# Fitting a nanobody to the helices of a Cx9C protein

Helical surfaces that mix aromatic and aliphatic side chains with charged ones pose a double problem: a binder has to cover the greasy patches without leaving buried polar groups short of partners. Here that surface belongs to the IMS import disulfide relay-system CHCH-CHCH-like Cx9C domain-containing protein from Tremellomycetes, and the binder is a 126-residue nanobody.

Target sequence: MDLSYNVVAANCATQMAKYQECVLKNQAGDWNQICRPEGRALAACADAAVPHLAELKASCAEQIATYRQCLEKHSSQPDEVISKNCGGLMKTLWECTEKTVADIEKREAGEKKLI

Starting nanobody: EVQLVESGGGVVQPGGSLRLSCAASGFTVRDYGMYWYRQAAGIERELIASIKSSGRTNYVDSVKGRFTISRDNSENTMYLQMNSLRAEDTGLYYCARDSHKDPLLILLLNDFELYWGQGTLVTVSS

Co-folded model of the target and the binder:
Amino acid sequence: MDLSYNVVAANCATQMAKYQECVLKNQAGDWNQICRPEGRALAACADAAVPHLAELKASCAEQIATYRQCLEKHSSQPDEVISKNCGGLMKTLWECTEKTVADIEKREAGEKKLI
Amino acid sequence: EVQLVESGGGVVQPGGSLRLSCAASGFTVRDYGMYWYRQAAGIERELIASIKSSGRTNYVDSVKGRFTISRDNSENTMYLQMNSLRAEDTGLYYCARDSHKDPLLILLLNDFELYWGQGTLVTVSS
């Protein structure tokens, strides 16, 4: 399963360009809030373009939220400090995604067997 | 603390070559997805080349076969070798870095914003 960013760049170029332009124009302000419509449009395009991404997000929503909160708390700090303080939460998120991918792959293997 | 500084731009004749550099500080270039974008007057920034942490590269059709993205981990620098330059290649060239080392985290967190350099100008004229 290819969950690479390149799939988004290839299939969502318009949404990416609009989002990046909005962020660049609003760097001095609250661009997170100002560019939220462009960000939601890009996220929706990515969910449609990357197989099973929406399912991964739904299955691991709690772990995603917890990790995001940790990143926000430490957002001004060097990468090494972020890794030290949030690494356990990243590992928990990774375990959730690995389990979900494995469950999806078992489901798809079973579907092929019925053909 | 994350900084990207482009250099190597200049004036060159059609058919000529330039090598752009993107010197990175505050992070290790090899660990991240890195990109070259260009911007011609009156147009939005255009992705032209990418290199993943694995070393896998990708190019848009308009530069394929003419441009080569690479990196030098000992110099912590990404490069864009531009050959067979055309007038249409004129523009401001930016390097950019992904928000996270792992592409899956970018997708899961919806963190699509890039870290940008300030750009280096390439002019291809007779």
């Amino acid at each position: 399963m290819d969950l690479s960013y390149n799939v988004v760049a290839a299939n969502c170029a318009t949404q990416m360009a609009k989002y990046q332009e909005c962020v660049l124009k609003n760097q001095a302000g609250d661009w997170n809030q100002i560019c939220r419509p462009e960000g939601r449009a890009l996220a929706a395009c990515a969910d449609a373009a990357v197989p099973h991404l929406a399912e991964l997000k739904a299955s691991c929503a709690e772990q995603i939220a917890t990790y995001r909160q940790c990143l926000e708390k430490h957002s001004s700090q060097p990468d090494e400090v972020i890794s030290k303080n949030c690494g356990g939460l990243m590992k928990t998120l990774w375990e959730c995604t690995e389990k979900t991918v494995a469950d999806i792959e078992k489901r798809e293997a079973g579907e092929k067997k019925l053909i | 603390e994350v900084q990207l500084v482009e250099s190597g731009g200049g004036v060159v004749q059609p058919g000529g070559s330039l090598r752009l550099s993107c010197a990175a500080s505050g992070f290790t270039v090899r660990d991240y997805g890195m990109y070259w974008y260009r911007q011609a007057a009156g147009i939005e920034r255009e992705l032209i080349a990418s290199i993943k942490s694995s070393g896998r590269t990708n190019y848009v059709d308009s530069v394929k076969g003419r441009f080569t993205i690479s990196r030098d981990n000992s110099e912590n620098t990404m490069y864009l070798q531009m050959n067979s330059l055309r007038a249409e290649d004129t523009g401001l060239y930016y390097c950019a870095r992904d928000s996270h080392k792992d592409p899956l985290l970018i997708l899961l967190l919806n963190d699509f914003e890039l870290y940008w350099g300030q750009g280096t100008l390439v002019t291809v004229s007779s």

Numbering runs sequentially along each chain, without an antibody scheme. All structures and outcomes come from computed predictions of the interface, not from measurement.

## 1. F112L

In the starting design, F112 of CDR3 sits among target Y5, M16, Y19 and L42, with a backbone hydrogen bond to Q20. The prediction for F112L is a regression from the running best. Leucine keeps only the hydrogen bond and target L42, suggesting that, with the rest of the loop unchanged, it fills the pocket less well.

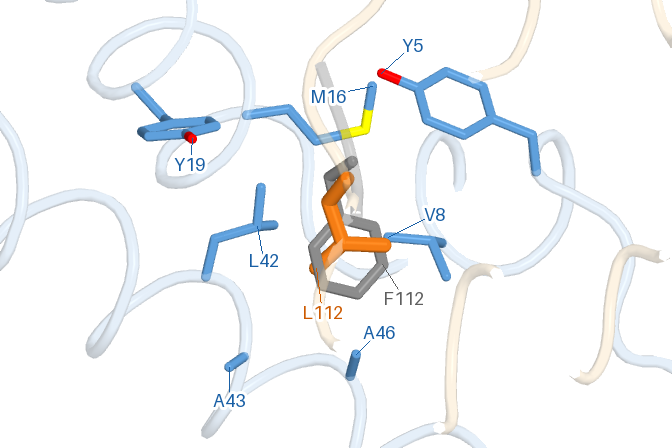
F112L among target Y5, M16, Y19 and L42, with the old side chain gray, the new one orange and target residues blue. In every panel, a dashed line is a polar contact in that particular model; some don't hold up in repeat predictions, and the text doesn't count them.

## 2. D102N

D102, also in CDR3, lies against target W94. Compared with the running best, D102N is modelled as equivalent, and it is not kept. Asparagine holds the same contact, and binder L108 picks up target L56. The negative charge seems dispensable when the shape is preserved.

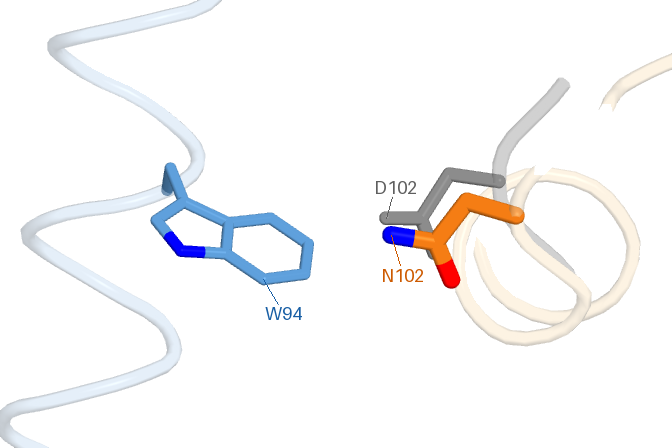
D102N beside target W94.

## 3. K52Y/L107V

K52 in CDR2 grazes target N6, while L107 in CDR3 meets target S4, V50 and L53 and bonds to K57 through its backbone. The pair is predicted to make a far poorer binder than the running best. Tyrosine still only skims N6. Valine keeps L53 and K57 but trades S4 and V50 for target Y5 and V8, and binder F112 loses target M16. This trial alone cannot apportion the blame.

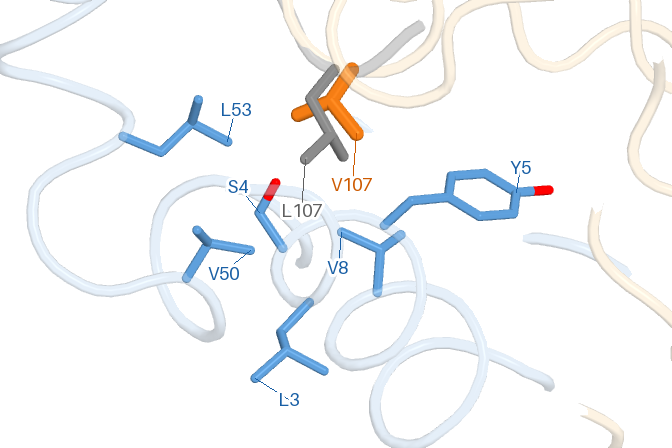
L107V amid target S4, Y5, V8, V50 and L53.

## 4. S50G

S50 in CDR2 has no consistent partner on the target. S50G computes as essentially no change from the running best, so serine stays. Glycine finds no partner either, as one might expect at the margin of an interface.

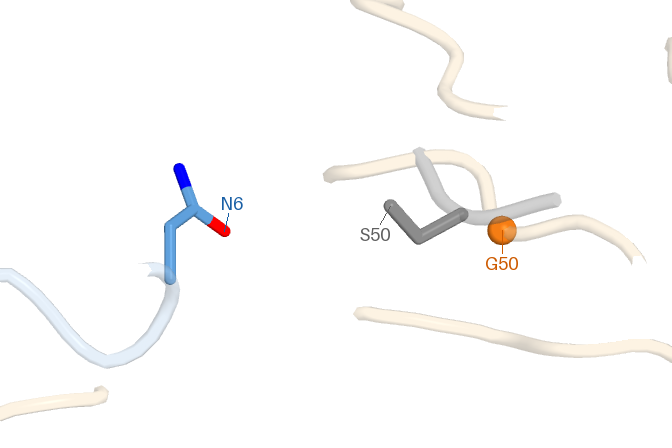
S50G near target N6.

## 5. Y32K

Y32 in CDR1 hydrogen-bonds to target D79. Against the running best, Y32K is predicted to be weaker. Lysine forms a salt bridge with D79, while binder L108 gains target L56 and binder F112 loses target M16. The ion pair may not repay the cost of stripping water from its charges and ordering a flexible side chain.

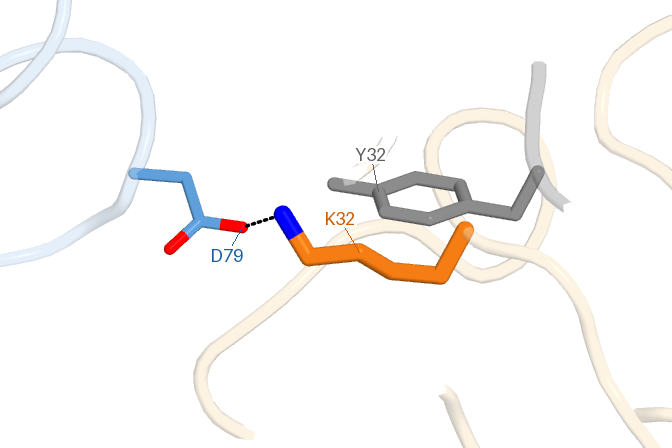
Y32K beside target D79.

## 6. K52S/I106L

Binder K52 brushes target N6, and I106 in CDR3 rests on target Y5. With both changed, the nanobody is expected to bind far more poorly than the running best. Serine remains at the fringe of N6, leucine has no stable contact, and binder D102 leaves target W94. CDR3 may be seated differently, though either change could be responsible for the outcome.

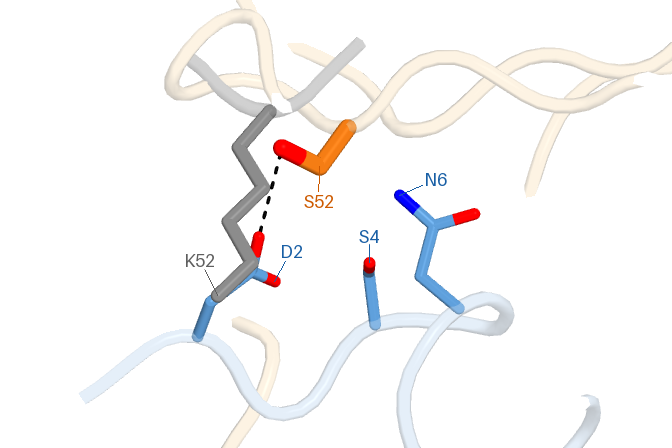
K52S near target D2, S4 and N6.

## 7. S50H

Binder S50, which lacks a lasting target contact, now becomes the larger histidine. The prediction is no real change from the running best, and serine again stays. Histidine reaches target N6 with a hydrogen bond, but that bond may simply replace one to water.

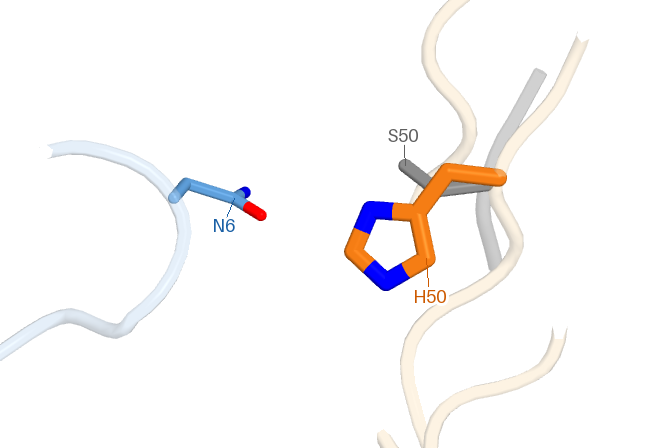
S50H beside target N6.

## 8. Y35R/N110H

Y35 in CDR1 leans on target Y5, while N110 in CDR3 touches target A43 and hydrogen-bonds to K57. Next to the running best, the pair is modelled as weaker. Arginine adds a hydrogen bond to Y5, and histidine keeps A43 but exchanges K57 for target L42 and the G39 backbone. Elsewhere, binder L107 loses target L53 and K57, and binder L108 loses target L93. Those losses may outweigh the gains, but neither change is isolated.

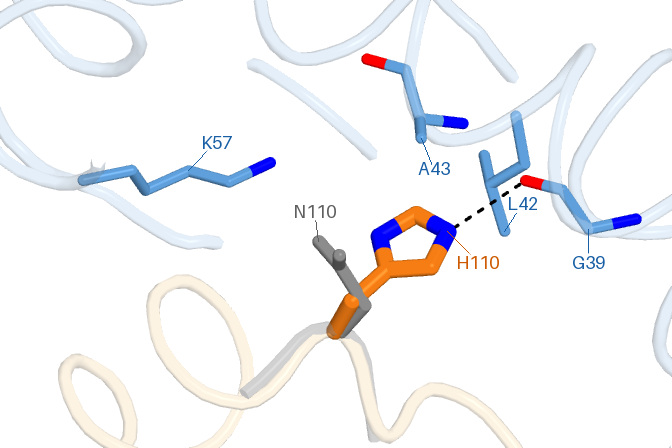
N110H among target G39, L42, A43 and K57.

## 9. L107V

Binder L107, which contacts target S4, V50 and L53 and bonds to K57, now changes alone. The predicted result is a better binder than the running best, and L107V is carried forward.

Valine nestles against target S4, Y5, V8 and L53. Binder positions 107 and 110 lose their hydrogen bonds to target K57, but binder V2 and G26 gain backbone bonds to target S76 and D79, respectively. The shorter, branched side chain perhaps lets the whole nanobody settle differently. This also points to K52Y, alone or in combination, as the liability in trial 3.

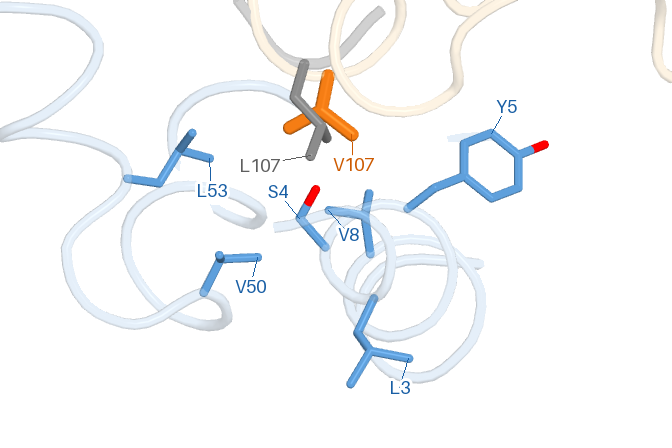
L107V with target S4, Y5, V8, V50 and L53.

## 10. E113K

In the running best, E113 of CDR3 hydrogen-bonds to target Y19 and lies along V23 and W31. Reversing its charge is a computed improvement, and E113K joins L107V. Lysine gives up Y19 but retains V23 and W31, which plausibly suit its long hydrocarbon stem. Shifts elsewhere may contribute: binder H100 gains target Y67 and binder L105 moves from Y67 to target L93, although binder D111 loses its salt bridge to target R68.

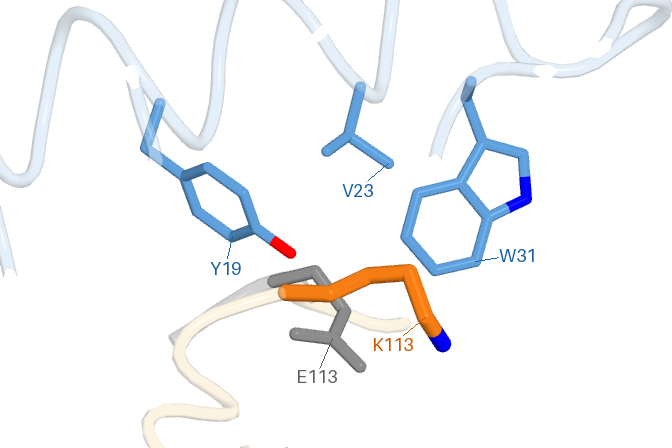
E113K beside target Y19, V23 and W31.

## 11. L104D/F112L

L104 in CDR3 rests against target W94, and binder F112 now contacts target Y5, V8, M16, Y19 and L42. Relative to the running best, predicted binding is far weaker. Aspartate keeps W94 and bonds to the backbone of target L3, but brings its charge close to target D2. Leucine loses V8, M16 and Y19. Both charge repulsion and an underfilled pocket are plausible causes.

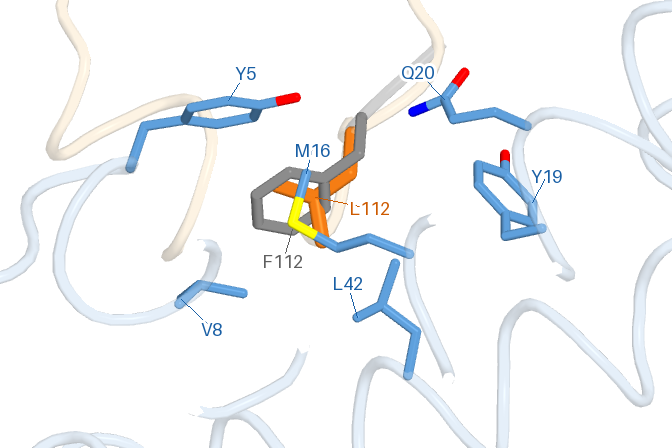
F112L among target Y5, V8, M16, Y19, Q20 and L42.

## 12. F112L

Binder F112, with its ring in that same pocket and its backbone bonded to target Q20, is now the only residue changed. The expectation is a far poorer binder than the running best. The complex cannot be modelled reliably, so there are no contacts to interpret. Still, a large loss evidently does not require L104D.

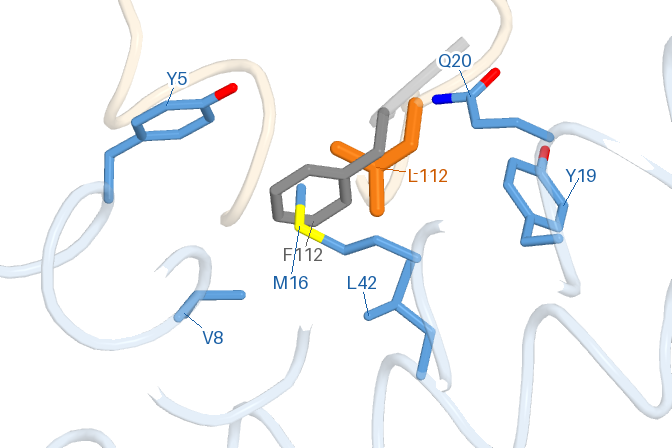
F112L with target Y5, V8, M16, Y19, Q20 and L42.

## 13. N110D

Binder N110 currently touches target A43 and hydrogen-bonds to the G39 backbone. N110D is a predicted regression from the running best. Aspartate keeps A43 and forms a salt bridge with target K57, but loses G39. Since a carboxylate cannot donate a hydrogen bond and is costly to bury, the neutral amide probably suits this spot better.

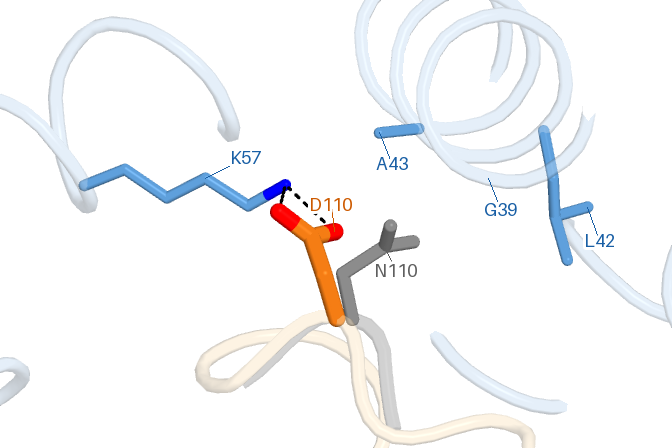
N110D among target G39, L42, A43 and K57.

## 14. I106G/F112L

Binder I106 and F112 both touch target Y5, with F112 also reaching V8, M16, Y19 and L42. Against the running best, the pair is modelled as stronger, and both changes are kept.

Glycine makes no persistent contact, while leucine holds target Y5, M16 and L42 and the backbone bond to Q20. Binder Y35 now packs against target Y5, framework Y37 hydrogen-bonds to it, and the backbone bonds gained in trial 9 disappear. Only I106G separates this design from trial 12, so glycine is what makes L112 workable, perhaps by freeing the loop to reseat around Y5. Glycine alongside F112 is untested.

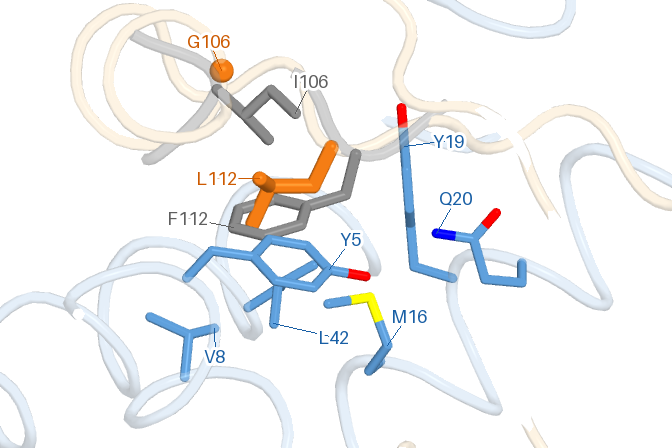
I106G/F112L with target Y5, V8, M16, Y19, Q20 and L42.

## 15. D102F

Binder D102 still lies against target W94. With phenylalanine there, the nanobody is predicted to be a far poorer binder than the running best. The ring contacts target M90 instead, binder L105 loses W94, and binder P103 loses target Y5. The added bulk seems to displace its neighbours in the loop.

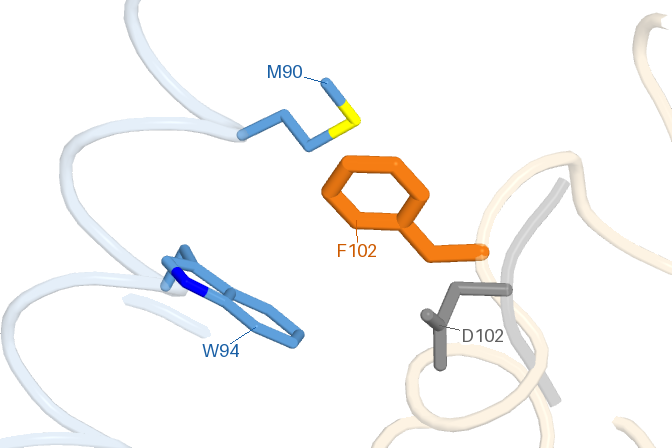
D102F near target M90 and W94.

## The final design

The overall best comes from trial 14 and carries I106G/L107V/F112L/E113K. It is predicted to bind far better than the start, with a confidently modelled interface.

Final sequence: EVQLVESGGGVVQPGGSLRLSCAASGFTVRDYGMYWYRQAAGIERELIASIKSSGRTNYVDSVKGRFTISRDNSENTMYLQMNSLRAEDTGLYYCARDSHKDPLLGVLLNDLKLYWGQGTLVTVSS

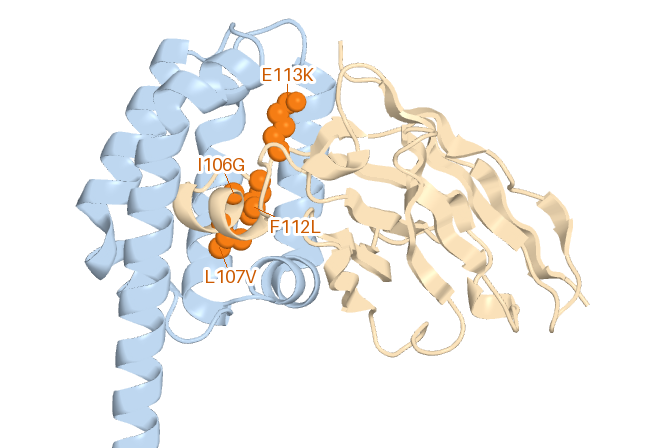
The final complex, with the target pale blue, the binder pale orange and the I106G/L107V/F112L/E113K side chains as orange spheres.

## What this target wants

The predictions favor a largely hydrophobic CDR3 spread across the helices. Binder L104 and L105 cover target W94, binder L108 meets target L56 and I64, and binder L109 lies on target Y67 and R68. Target Y5 is a hub, surrounded by binder Y35, Y37, L47, P103, V107 and L112. Polar contacts complete the fit: the CDR3 backbone bonds to target Q20 and R68, and CDR2 engages target D2 and N6.

Among the binder positions tried, they favor compact valine at 107, lysine over glutamate at 113, a neutral amide at 110, a small polar residue at 102 and tyrosine over lysine at 32. Position 112 does better with phenylalanine while 106 is isoleucine, and leucine succeeds only alongside glycine at 106. Position 50 is tolerant.

They argue against bulk at 102 and against trading neutral hydrogen bonds for salt bridges at 32 or 110. Replacing binder K52 or placing an acid near target D2 also looks risky, though that evidence comes only from paired changes.